Interviewer: The target is a DUF1816 domain-containing protein from an unclassified Pseudanabaena: MGLENPNEHRSDRFNCPQWWIELFTAKPFCLYYFGAFQTFQEARILKQGFKQDLLDEGASIVCLTIKYCSPNQVTIPCSELTSQEFERLLSEVSDN

The starting nanobody, numbered sequentially, is: QVQLQESGGGLVQAGGSLRLSCAASGTIFGINPRGWYRQAPGKERELVASISSSGVAGYADSVKGRFTISRDNAKNTVYLQMNSLKPEDTAVYYCAVFKRYPGGSTGNPLYWGQGTQVTVSS

Predicted structure:
């Protein structure tokens, strides 16, 4: 015998890692996450389209990386990046 | 109320060609990315081709060089030209419309078609 918990449906505790495109731009400096994807292949197929969307807005692409992660935000302007994160992103090698 | 209707499926011999079409009604999706998925019996649905609003295409490795996605924004229609078909291409093919957001959740399509069967015999 068990009692059903009526409030379990929307728990943020289910923030599991999935595949994301991490894309860092200049003009403006901004970090984007596109996803979530269940597979690396979905991200790989879609990455050029998302890249072109940002280019069409006038941004420059600094790096693009496909990552298995759980981002807390999907758009992070430069003012919200730590100096350490900013330096990491400037040195990142893009996935091809 | 949005409806996506695939057409162009059927039975074809290995090495043959088919052209799938997906017409959208009820709303114009001229700026949304579009895609084609397929699902073979007993397998998970997989993305095989995508196209951005500006015409940038992406392909799964298994279809690259054989399949071509294109779009006609005036007709609100996306196409999949499938050449050099193989028995492993046998599946139900679904068209999809993706969300259009700069940065954000784009992993789940907004709309799906009903699907069209493609059967490739050896």
């Amino acid at each position: 015998m068990g009692l059903e918990n009526p409030n379990e449906h929307r728990s943020d505790r289910f923030n599991c890692p999935q595949w994301w495109i991490e894309l860092f731009t200049a003009k403006p400096f901004c970090l984007y996450y596109f996803g979530a994807f269940q597979t690396f292949q979905e991200a790989r197929i879609l990455k050029q389209g998302f890249k072109q969307d940002l280019l069409d807005e006038g941004a420059s692409i600094v790096c693009l990386t496909i990552k298995y992660c759980s981002p807390n935000q999907v758009t992070i302007p430069c003012s919200e990046l730590t100096s350490q994160e900013f330096e990491r992103l400037l040195s990142e090698v893009s996935d091809n | 109320q949005v409806q996506l209707q695939e057409s162009g499926g059927g039975l074809v011999q290995a090495g043959g060609s088919l052209r799938l079409s997906c017409a959208a009604s009820g709303t114009i999706f001229g700026i949304n990315p579009r895609g084609w998925y397929r699902q073979a019996p007993g397998k998970e649905r997989e993305l095989v081709a995508s196209i951005s609003s500006s015409g940038v295409a992406g392909y799964a490795d298994s279809v690259k060089g054989r399949f071509t996605i294109s779009r006609d924004n005036a007709k609100n229609t996306v196409y999949l030209q499938m050449n050099s078909l193989k028995p492993e291409d046998t599946a139900v093919y679904y068209c999809a419309v993706f969300k259009r957001y700069p940065g954000g959740s784009t992993g789940n399509p907004l709309y799906w078609g009903q699907g069209t069967q493609v059967t490739v015999s050896s």

Designer: All structures here are models, and the effects on binding are predicted from them rather than measured.

Interviewer: What does S50N do in the binder's CDR2?

Designer: It brings a predicted loss. Serine hydrogen-bonds to the backbone of target I45, whereas asparagine rests against target L46. New contacts elsewhere apparently do not compensate, so serine stays.

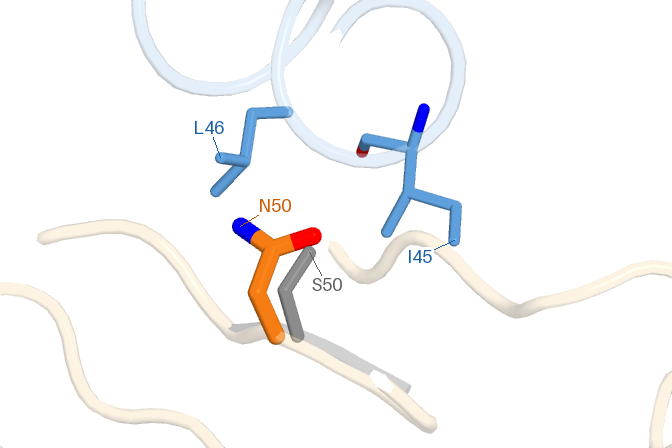
S50N beside target I45 and L46, with the old side chain gray, the new one orange and target residues blue. The close-ups each come from a single predicted structure, whose polar contacts are dashed; the description keeps to bonds found in a majority of the models.

Interviewer: And lysine there, S50K?

Designer: That mutant is predicted to bind far worse. It has no reliable pose, so I can only infer that a long, charged chain suits this hydrophobic patch poorly.

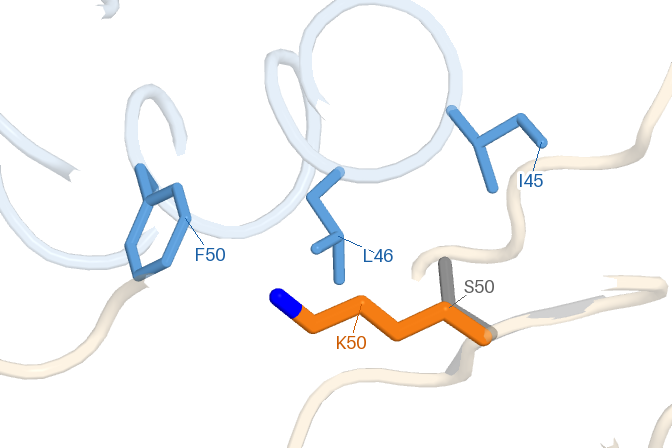
S50K laid onto the earlier pose, near target I45, L46 and F50.

Interviewer: What about Y59A in CDR2?

Designer: The score is about level, and tyrosine stays. Its backbone hydrogen bond to target R44 gives way to slight contact with I45, perhaps offset by new bonds to target D53 and D56.

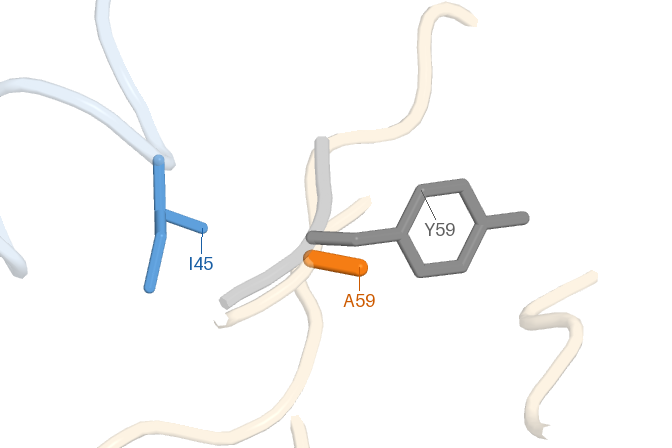
Y59A beside target I45.

Interviewer: How does S105Y fare in CDR3?

Designer: The modelled interaction gets stronger, making this the working design. Serine only grazes target G35, while tyrosine lies against target F50, plausibly a favorable aromatic pairing. The pose also shifts, and binder S52 and S53 gain hydrogen bonds to target D53.

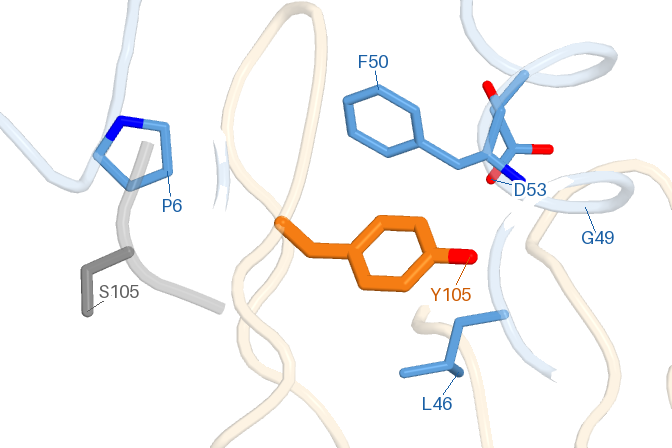
S105Y overlaid on the new pose, near target P6, L46, F50 and D53.

Interviewer: And N108V, further along that loop?

Designer: The prediction hardly moves, so it is not kept. Asparagine brushes target R10, and valine only skims R10 and R13.

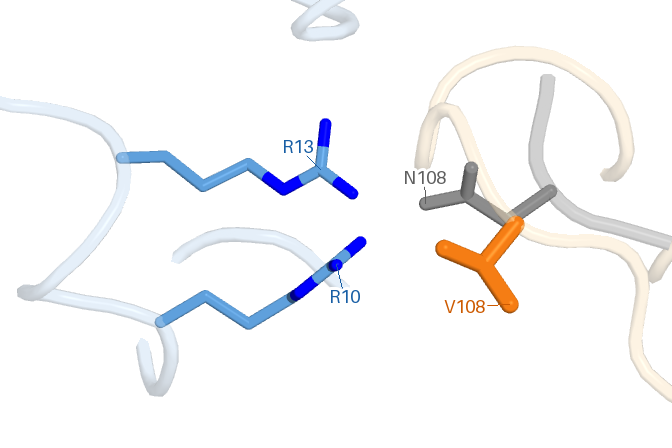
N108V beside target R10 and R13.

Interviewer: What comes of S53R/Y59R/G107N?

Designer: It is inferior by the score. Binder R53 trades hydrogen bonds to target D53 for a salt bridge with E57. Binder R59 keeps the backbone bond to target R44, and N107 settles against target G35 and A36. The pose shifts and binder Y105 leaves target F50, but no single replacement can be blamed.

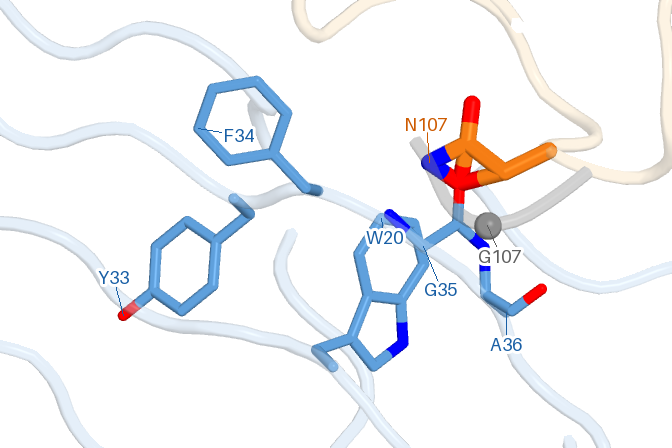
G107N overlaid on the new pose, near target F34, G35 and A36.

Interviewer: Back in CDR2, what about S50I?

Designer: Predicted binding is similar, and serine stays. Isoleucine gives up the hydrogen bond but nestles against target I45 and L46, so hydrophobic contact seems a fair exchange.

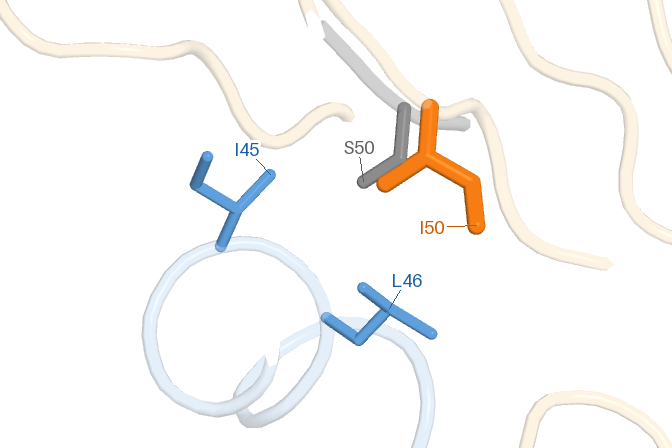
S50I beside target I45 and L46.

Interviewer: Does Y101F matter in CDR3?

Designer: Little, by the score, and it is not adopted. Tyrosine leans on target P6 and phenylalanine finds no lasting partner, suggesting that contact is dispensable.

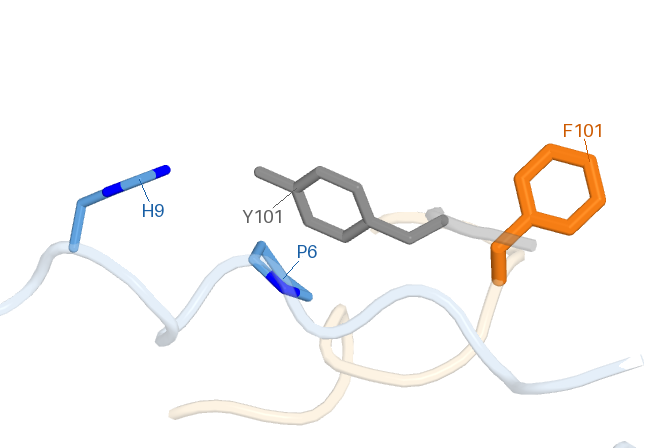
Y101F near target P6 and H9.

Interviewer: And Y101P/G103P/Y105S together?

Designer: The modelled interaction gets weaker. These positions give up target P6, E57 and F50 for contacts around V74 and T75 in a different pose. Stiffening prolines and the missing ring at binder position 105 could each contribute.

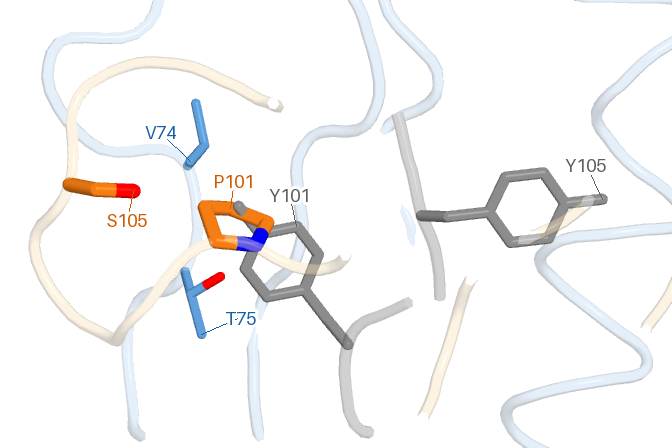
Y105S and Y101P overlaid on the new pose, near target V74 and T75.

Interviewer: What does T106Y do?

Designer: It ties with the working design, which keeps threonine. Tyrosine still meets target P6 and also reaches F50, without predicted benefit.

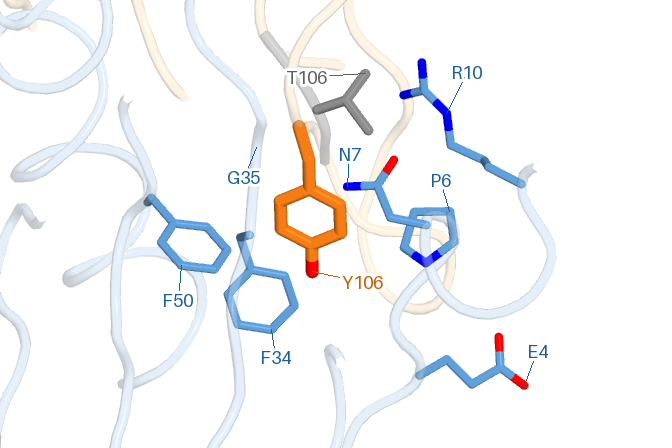
T106Y among target residues including P6, F34 and F50.

Interviewer: How about Y101P alone?

Designer: It is neutral by the score and is left out. Proline loses target P6 and sits loosely by D53, L54 and E57. This replacement alone therefore does not account for the earlier loss.

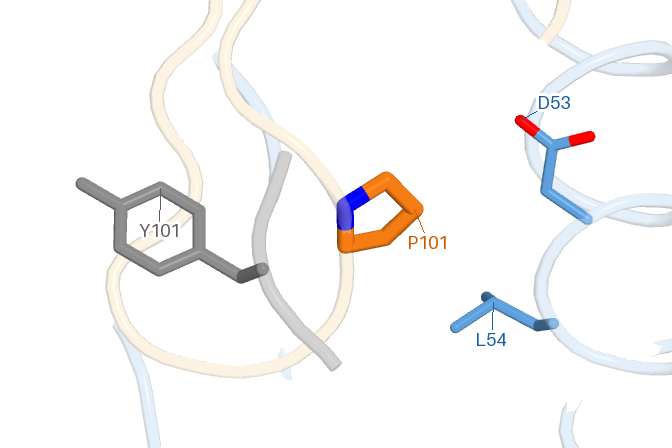
Y101P overlaid on the new pose, near target D53 and L54.

Interviewer: What happens with S53R/P102L/G103P?

Designer: Predicted binding holds steady, and the working design stands. Binder R53 forms a salt bridge with target E57, L102 moves from target E4 toward F34, and P103 swaps a backbone bond to target E57 for contact with Y32 and F34. These gains may offset binder Y105 leaving target F50.

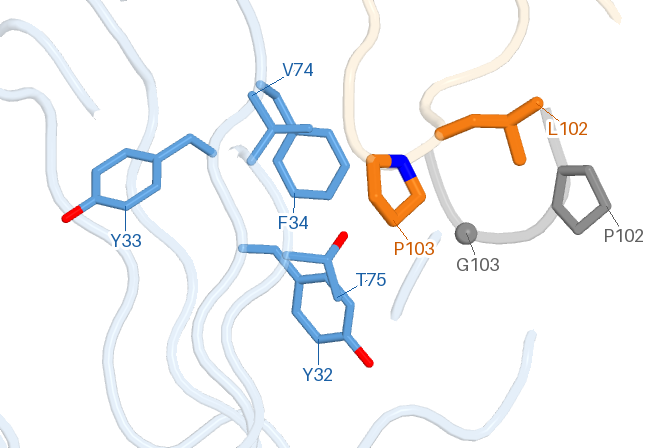
G103P and P102L overlaid on the new pose, near target Y32, Y33 and F34.

Interviewer: And G58F in CDR2?

Designer: That is a large predicted loss. Glycine just brushes target I45, whereas phenylalanine presses on Q48 and G49. Its bulk probably displaces CDR2 from that helix, since hydrogen bonds to target I45 and D53 disappear.

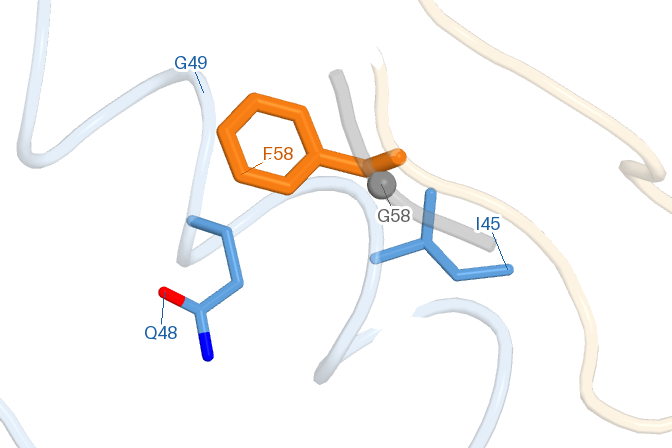
G58F beside target I45, Q48 and G49.

Interviewer: How does S53R/S54K/G104W compare?

Designer: It is predicted to bind worse. Tryptophan makes fuller contact with target F50 than glycine does, but binder positions 52, 53 and 54 lose their hydrogen bonds to target D53. The long, positive side chains apparently cannot stand in for the serines here, though the effects are not separated.

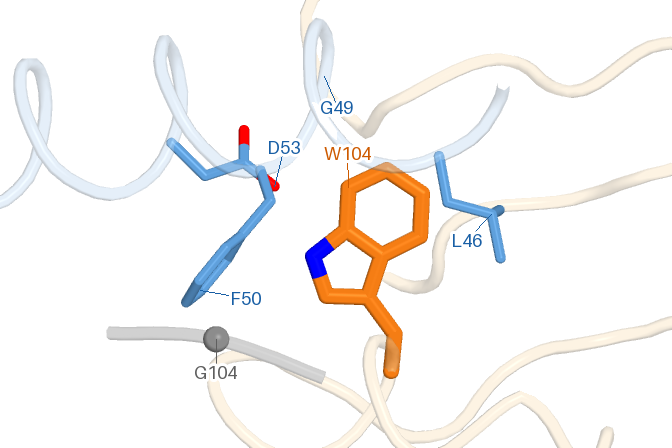
G104W overlaid on the new pose, near target L46, G49, F50 and D53.

Interviewer: What about G30S in CDR1?

Designer: The score is essentially unchanged, and glycine stays. Neither residue consistently reaches the target.

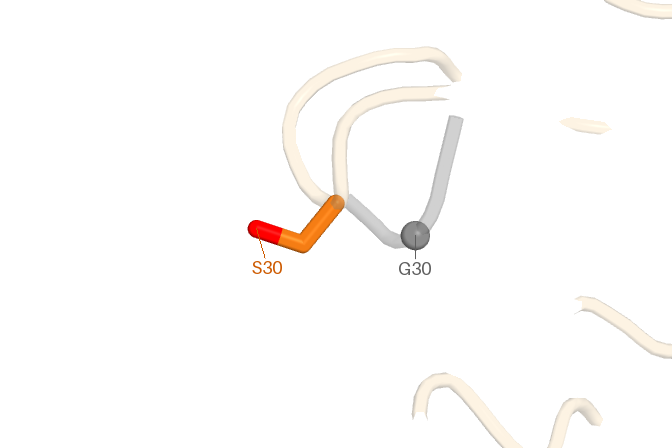
G30S overlaid on the new pose, with no target residue close enough to draw.

Interviewer: And R100Y/P102L/Y105S?

Designer: This mutant is inferior by the score. Binder Y100 and L102 lie against target D53, L54 and E57, and CDR3 gains backbone bonds. However, the salt bridge to target E57, the ring on F50 and CDR2's bonds to D53 are lost, and any of these could matter.

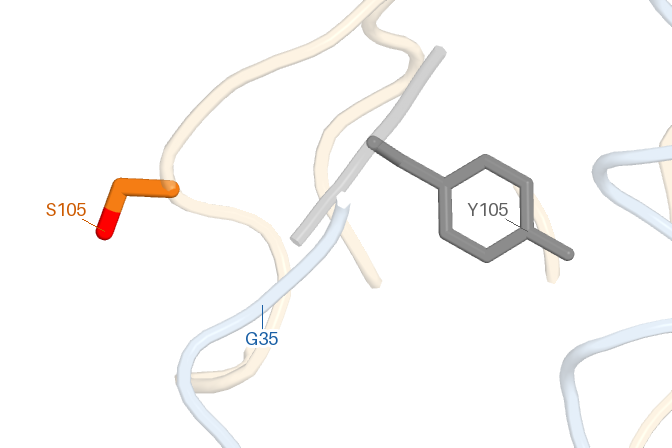
Y105S overlaid on the new pose, near target G35.

Interviewer: What does Y101R give?

Designer: A predicted loss. Arginine leaves target P6, bonds to the backbone of Y33 and contacts F34 and V74. The pose shifts, and binder S50 and S52 lose hydrogen bonds. Since phenylalanine and proline are tolerated, that shift is a likelier cause than the missing tyrosine.

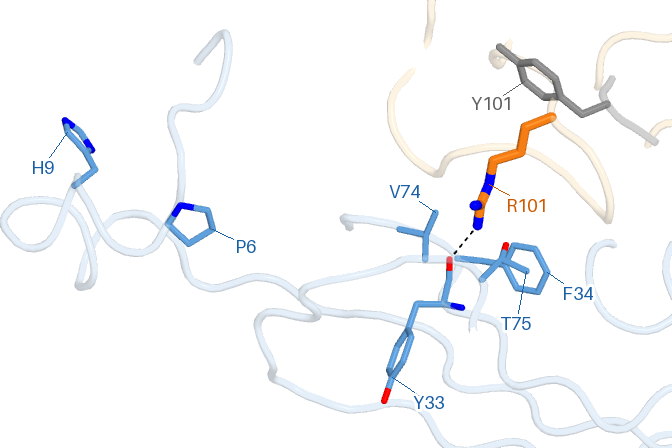
Y101R near target P6, Y33, F34 and V74.

Interviewer: How does P33I/N108V/L110T fare?

Designer: It is superior by the score and is carried forward. In CDR1, proline only grazes target D53, whereas isoleucine fits against G49 and F50. As the pose shifts, binder N32 takes over from S52 and S53 in bonding to target D53, and binder S54 bonds to target D56. Binder V108 and T110 make no lasting contact, so I33 is a plausible contributor, but no mutant isolates it.

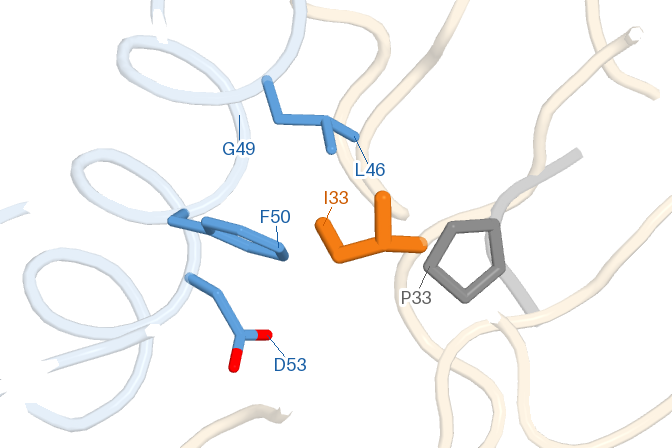
P33I beside target L46, G49, F50 and D53.

Interviewer: Which design is best overall?

Designer: S105Y/P33I/N108V/L110T, predicted to bind far better than the start, with a confidently modelled interface: QVQLQESGGGLVQAGGSLRLSCAASGTIFGINIRGWYRQAPGKERELVASISSSGVAGYADSVKGRFTISRDNAKNTVYLQMNSLKPEDTAVYYCAVFKRYPGGYTGVPTYWGQGTQVTVSS

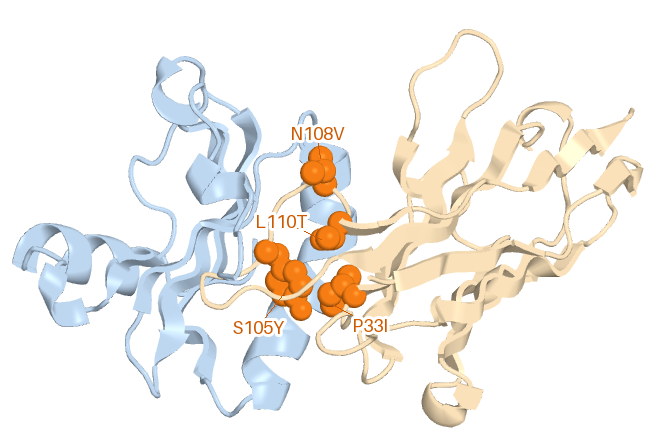
The final complex, with the target pale blue, the binder pale orange and changed side chains as orange spheres.

Interviewer: What does this target want from a binder?

Designer: The predictions favor hydrophobic cover over the target helix bearing I45, L46, G49 and F50. The clearest evidence is for tyrosine at binder position 105, joined in the final model by aliphatic I33 and by L47 and F98, which are never varied. They also favor polar partners for the target's acidic D53, D56 and E57: hydrogen bonds from binder N32, S54 and Y105, and salt bridges from R100.

On the binder, position 50 accepts serine or isoleucine, and position 101 tolerates tyrosine, phenylalanine or proline. The predictions disfavor asparagine and especially lysine at 50, a bulky ring in place of G58, arginine at 101, and combinations that remove Y105 or strip hydrogen bonds from target D53 without replacing them.